# Substitutions in a minibinder against the signal recognition particle 19 kDa protein

The target is the signal recognition particle 19 kDa protein of an unclassified Methanosphaera. Its site combines strands, loops and a few helical residues, presenting both aromatic and charged side chains to a helical minibinder of 79 residues.

Target sequence: MKTIIWPVYINSEHTRGEGRRLSIEESVKDPKVREISQVLRKQKIEHQVEHSKSYPGSWWENSGYIIAERDDMTKIEFLRMIARLVKSSRITDKN

Starting binder: SDEESVQAVIELYREGRRQMIEAAKRGDSDRVEEIVIEALRELARIVAGMEDRRLADRLRAAAEHLFRKALDEAEEIAQ

Co-folded model of the target and the binder:
């Protein structure tokens, strides 16, 4: 089934009122749609990236979102998996 | 005209939110997700046809924010 993912869902720099869905500890600092797409591609998960332009002075405006095919996990489990993979990707890219 | 596009986006949001809330009250979370995805795709189509690119970018950002808030509301209702 198709699932929409906004980066704010997993962004530790935002409050739950601003849209964060995971705990701060499970979340990632300033995740980019490009990073989410990369980890989905490595997992062979079908997805589309929808870009939006960033605006000065507005942190609540989307810089984009992803529409992904989610299988037999819940939306919250899916978001946790993505956050873990983005964190792992950042450590690997350092090396 | 860009004025007609702005009105089209306003109506898209009103109808989309209404349909999302209706589906959420039935517990149809899959339908809620489908409605928001379809609405966001139509939003992109409308703003792509606008002449004033700065207005189009602002309108898209504002409407995307509103649709995300509507999705949050709908998912809370469906619980």
């Amino acid at each position: 089934m198709k699932t929409i993912i906004w980066p704010v869902y997993i962004n530790s720099e935002h409050t739950r009122g601003e849209g964060r869905r995971l705990s701060i500890e499970e979340s990632v600092k300033d995740p980019k749609v490009r990073e989410i797409s990369q980890v989905l591609r490595k997992q062979k998960i079908e997805h589309q990236v929808e870009h939006s332009k960033s605006y000065p002075g507005s942190w609540w405006e989307n810089s984009g979102y992803i529409i992904a095919e989610r299988d037999d996990m819940t939306k919250i489990e899916f978001l946790r998996m993505i956050a873990r993979l983005v964190k792992s990707s950042r450590i690997t890219d350092k090396n | 005209s860009d004025e007609e596009s702005v009105q089209a986006v306003i109506e898209l949001y009103r109808e989309g939110r209404r349909q999302m809330i209706e589906a959420a009250k039935r517990g149809d979370s899959d339908r809620v997700e489908e409605i928001v995805i379809e609405a966001l795709r139509e939003l992109a189509r409308i703003v792509a046809g606008m002449e004033d690119r700065r207005l189009a970018d602002r309108l898209r950002a504002a409407a995307e924010h509103l649709f995300r808030k509507a999705l949050d509301e709908a998912e809370e209702i469906a619980q």

Binding was never measured; all structures and outcomes here are computed predictions. Each candidate is made from, and compared with, the template, meaning the best design so far.

## 1. R68P

What does R68P do in the binder's third helix?

Result: Predicted affinity is far lower, so the starting design remains the template. R68 lies against target W6 and V8 and hydrogen bonds to the backbone of target E18; proline keeps only the W6 contact. Proline also lacks a backbone amide hydrogen, so it probably disturbs the helix.

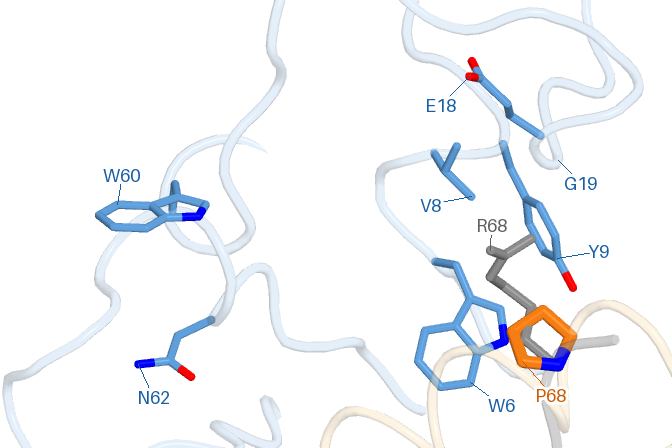
R68P, with the old side chain gray, the new one orange, and target residues including W6, V8 and E18 blue. The close-ups each come from a single predicted structure, whose polar contacts are dashed; the discussion ignores those that don't recur across predictions.

## 2. I37Q

How does I37Q, in the second helix, fare?

Result: It ranks far worse and is dropped. I37 rests against target K2 and I67, whereas the glutamine variant cannot be placed reliably on the target. A polar amide may be a poor partner for the hydrocarbon parts of these strand residues.

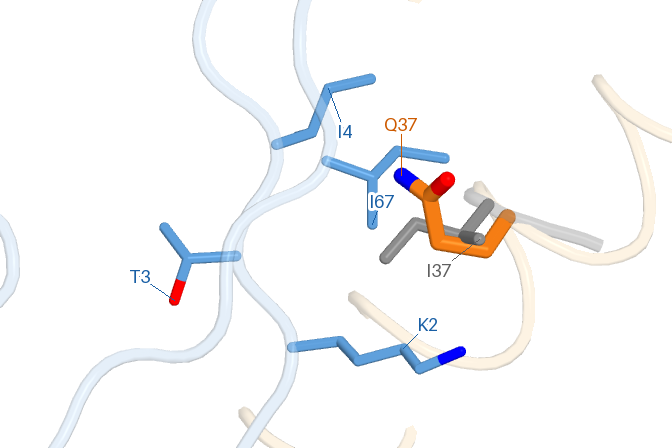
I37Q overlaid on the template's pose, beside target K2, T3, I4 and I67.

## 3. D30Y/I37W

What follows from two aromatic substitutions in the second helix, D30Y/I37W?

Result: This is a poorer predicted binder, and the template stands. Binder position 30 still meets target M1, and position 37 still meets target K2 and I67, but binder R41 loses its hydrogen bond to target Q48. Added bulk may shift the helix, though neither substitution can be singled out.

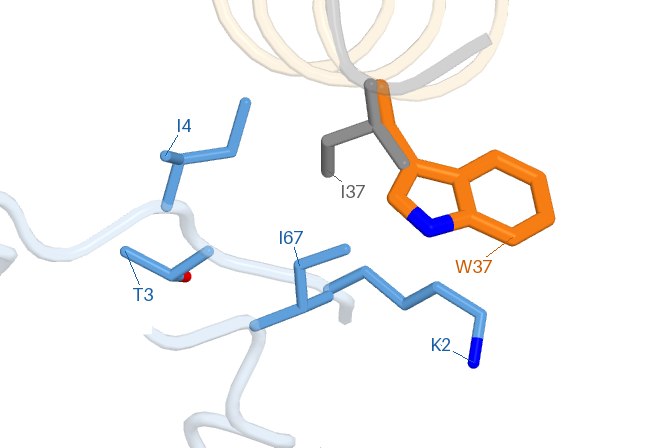
I37W with target K2, T3, I4 and I67.

## 4. H65Y

How does H65Y, in the third helix, compare with the template?

Result: It ranks better and becomes the template. Histidine sat against target W60, while tyrosine only grazes W60 and N62. Elsewhere some packing is lost, but target Y9 gains a contact with binder R68 and a hydrogen bond with binder D72. The benefit may reflect a resettled interface; the ring's own contacts do not explain it.

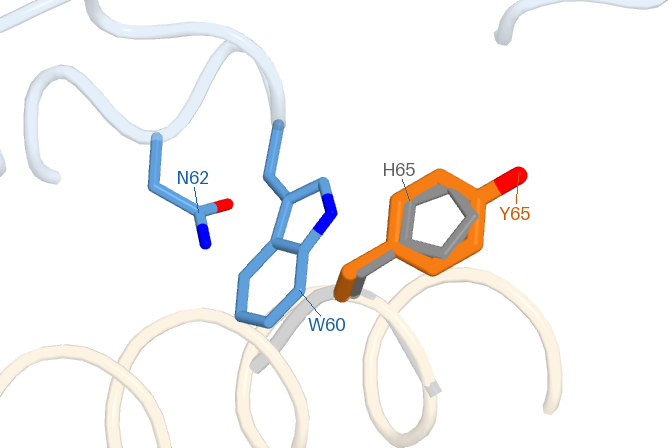
H65Y beside target W60 and N62.

## 5. S29G

What is the effect of S29G in the second helix?

Result: Predicted affinity is essentially unchanged, and serine stays. Neither residue makes a lasting contact with the target.

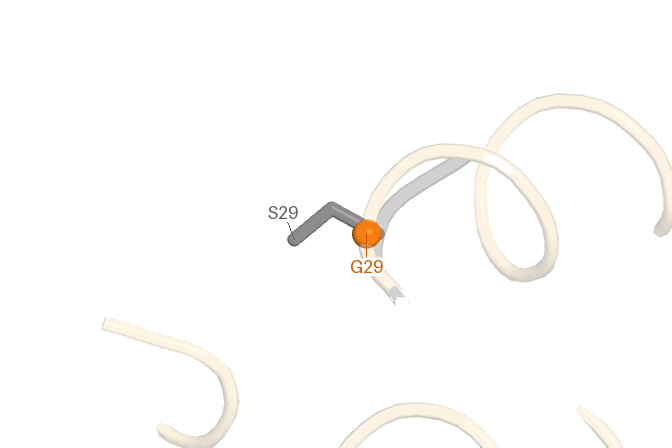
S29G, with no target residue near enough to draw.

## 6. K25R/Y65R

How does the binder respond to K25R/Y65R, in its first and third helices?

Result: The candidate ranks about level and is not adopted. Binder position 25 is off the interface, and R65 gives up tyrosine's light contacts with target W60 and N62. The bond between binder D72 and target Y9 also goes, perhaps offset by new packing against target T3 and I4.

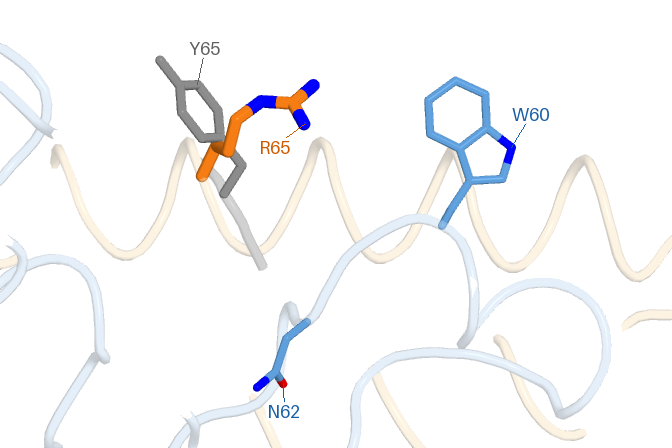
Binder Y65R beside target W60 and N62.

## 7. R41S/A44I

What happens with R41S/A44I, one turn apart in the second helix?

Result: The score hardly moves, so the template is retained. Serine removes both a likely repulsion from target K2 and a hydrogen bond to target Q48, while isoleucine newly brushes target E50 and Y65. These effects may cancel, or each may be small.

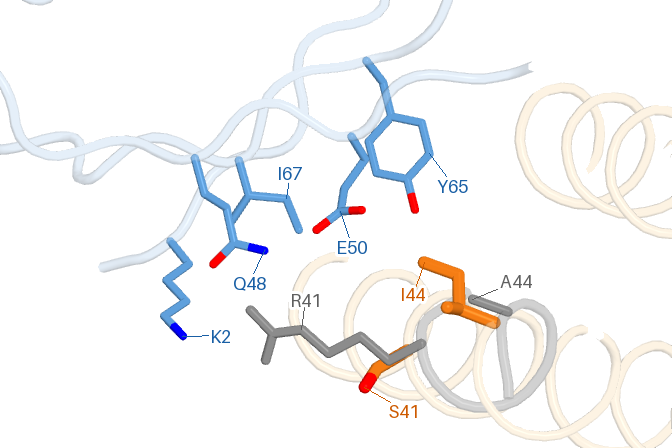
R41S/A44I with target K2, Q48, E50, Y65 and I67.

## 8. R58H/R60V

What comes of replacing two third-helix arginines through R58H/R60V?

Result: The pair is expected to hurt and is set aside. R58 leaned on target Y55, whereas histidine only skims target W59. Binder position 60 trades a faint contact with target H51 for one with S52. Lost Y55 packing may contribute, but candidate 6 lost it too without an overall penalty.

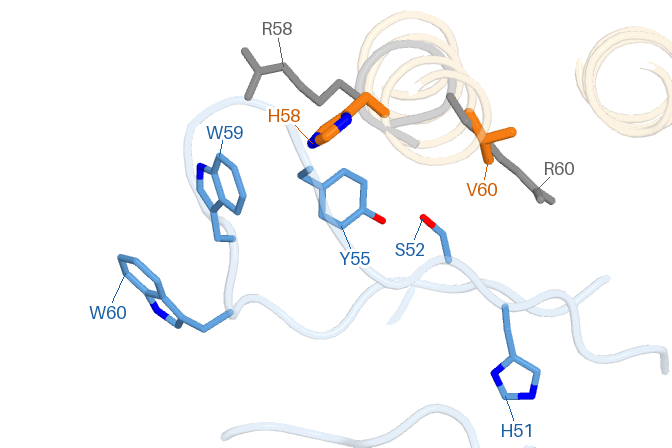
R58H/R60V with target H51, S52, Y55, W59 and W60.

## 9. R68Q

Where does R68Q rank against the template?

Result: It ranks about the same, and arginine is kept. Glutamine holds on to target W6 but loses V8, Y9 and the bond to the E18 backbone. Those contacts appear dispensable here, which suggests that proline's cost in candidate 1 came mainly from its effect on the helix.

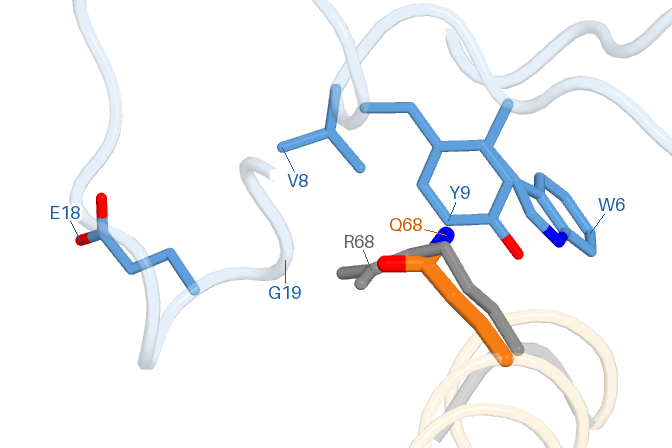
R68Q with target W6, V8, Y9, E18 and G19.

## 10. E33D/A56G

What does E33D/A56G do by shortening side chains in the second and third helices?

Result: Predicted affinity is lower, and neither substitution is kept. Like glutamate, D33 hydrogen bonds to the backbone of target I4 and forms a salt bridge with target K75. Binder position 56 has no stable contact either way, but binder R68 and D72 let go of target Y9. The shorter acid may pull the binder over, or glycine may loosen its helix.

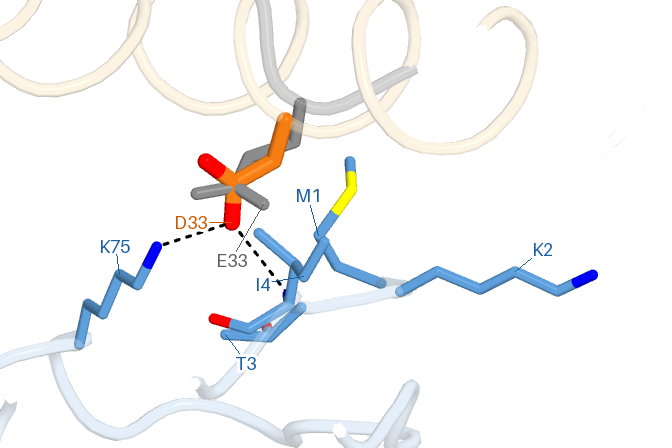
E33D with target M1, K2, T3, I4 and K75.

## 11. L40W/R58W

How do two tryptophans, L40W/R58W, affect the design?

Result: The candidate is far inferior by the score and is discarded. In the template, second-helix L40 nestles against target W6 and Y65, and third-helix R58 against target Y55. The variant has no dependable bound arrangement. Crowding at position 40 is plausible, but the two substitutions cannot be separated.

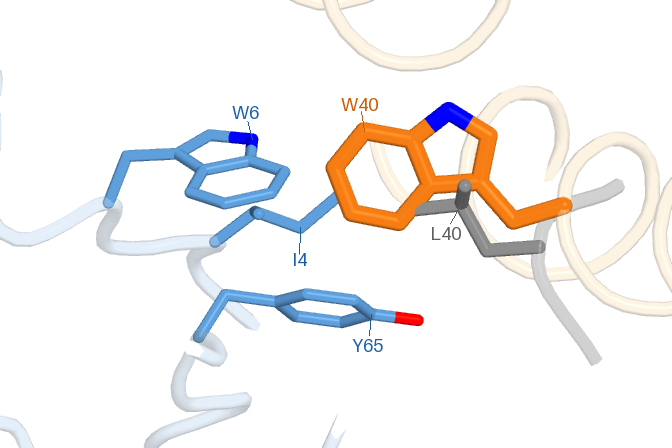
L40W with target I4, W6 and Y65.

## 12. R60E/A62E

What about R60E/A62E, which puts two acids in the third helix?

Result: This is a better predicted binder, and it becomes the template. Binder position 60 exchanges a slight touch on target H51 for one on K53, whose positive charge should suit glutamate. E62 preserves alanine's packing against target W60 and adds a hydrogen bond to target Y55. Either substitution, or both, could supply the gain.

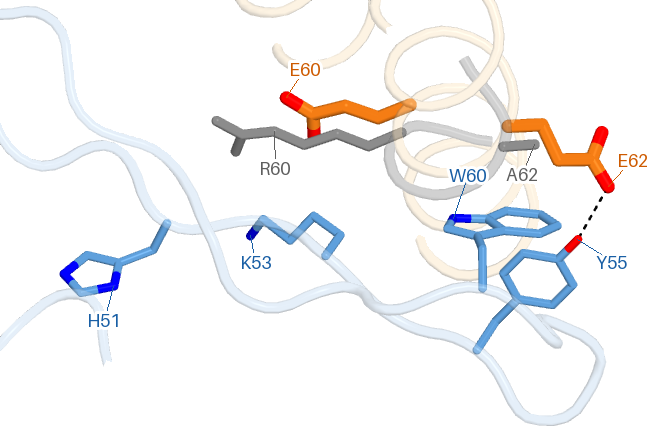
R60E/A62E with target H51, K53, Y55 and W60.

## 13. I37L

What is the outcome of I37L, an exchange of isomers?

Result: Predicted affinity is much lower, so isoleucine stays. Where I37 fitted against target K2 and I67, the leucine variant yields no trustworthy placement. Since size and hydrophobicity are nearly equal, isoleucine's branching probably matters, and polarity alone may not account for candidate 2.

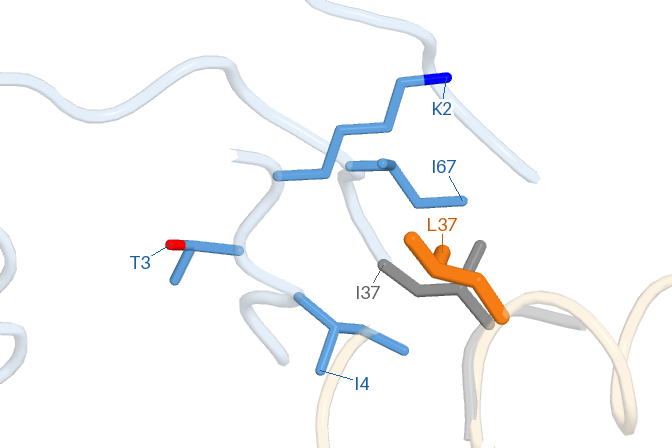
I37L overlaid on the template's pose, beside target K2, T3, I4 and I67.

## 14. V47T/I77L

How does V47T/I77L, in the second and third helices, perform?

Result: It is superior by the score and is carried forward as the template. Neither position steadily touches the target, before or after. Elsewhere, binder E60 gains a salt bridge with target K53, and binder E64 a hydrogen bond with target W6. The effect is presumably indirect, perhaps through helix packing, and cannot be assigned to one substitution.

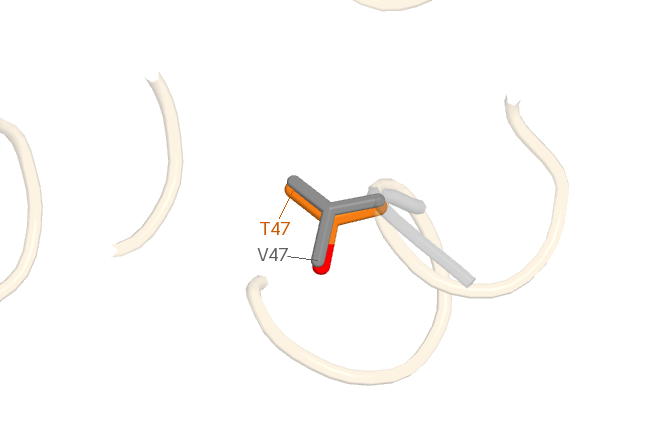
V47T, with no target residue within drawing range.

## 15. R14E/A24G

What does R14E/A24G do in the first helix?

Result: The ranking is much the same, leaving the template in place. Both positions lack persistent target contacts in either design, consistent with this helix lying outside the interface.

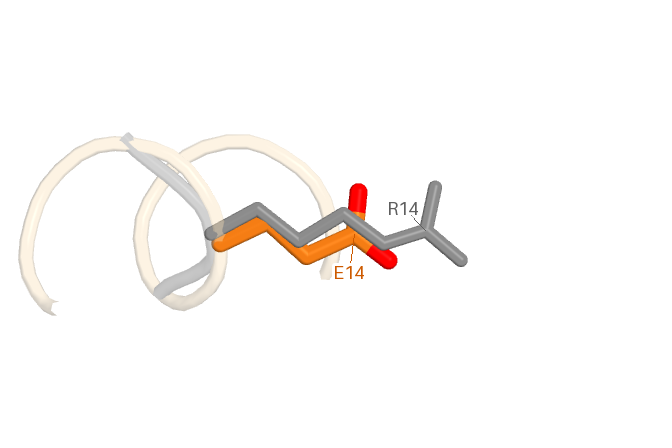
R14E, with no target residue close enough to show.

## 16. R58M/L71E

How does R58M/L71E, in the third helix, turn out?

Result: It is a far poorer predicted binder and is not kept. M58 maintains the contact with target Y55. L71 lay against target W6, whereas glutamate hydrogen bonds to target W6 and Y9 and pairs with target K75. Meanwhile, binder E64 and D72 lose their own bonds to W6 and Y9. The new polar contacts may merely displace existing ones while sacrificing nonpolar packing, although R58M could also contribute.

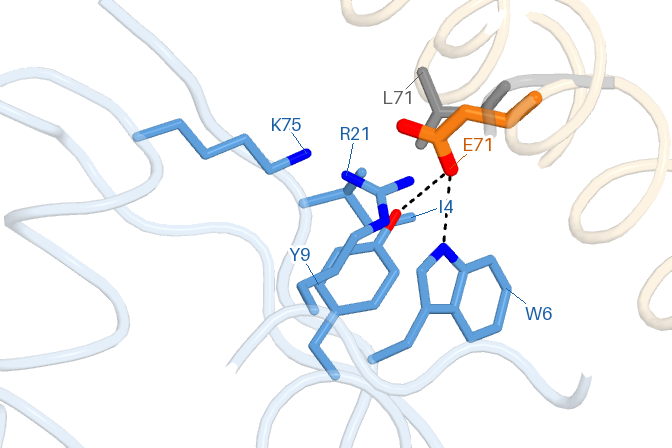
L71E with target I4, W6, Y9, R21 and K75.

## The resulting design and the target's preferences

The best design is candidate 14, which carries V47T/R60E/A62E/H65Y/I77L and ranks far better than the start, with a confidently predicted interface.

Final binder: SDEESVQAVIELYREGRRQMIEAAKRGDSDRVEEIVIEALRELARITAGMEDRRLADRLEAEAEYLFRKALDEAEELAQ

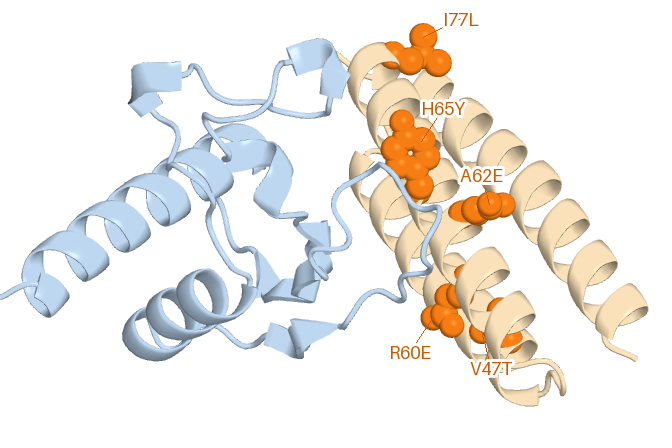
The final complex, with the target pale blue, the binder pale orange, and side chains that differ from the start as orange spheres.

The predictions favor an aliphatic center on the binder's second and third helices: I37 against target K2 and I67, L40 against target W6 and Y65, and L71 against target W6. The evidence is clearest for isoleucine at 37, since the leucines were changed only in pairs.

Around that center, they favor acids that reach polar partners. Binder E33 meets target K75 and the I4 backbone, E60 meets target K53, and E62 meets target Y55. Binder E64, D72 and E75 add polar contacts but were never varied. At binder position 65, near target W59 and W60, tyrosine is preferred to histidine, though arginine was tolerated alongside K25R. Position 68 accepts arginine or glutamine.

The predictions argue against proline at binder position 68 and against glutamine or even leucine at 37. With less certainty, because the substitutions came in pairs, they also discourage tryptophan at 37 or 40, a shorter acid at 33, the R58H/R60V combination, and a negative charge at 71, even one that makes new hydrogen bonds.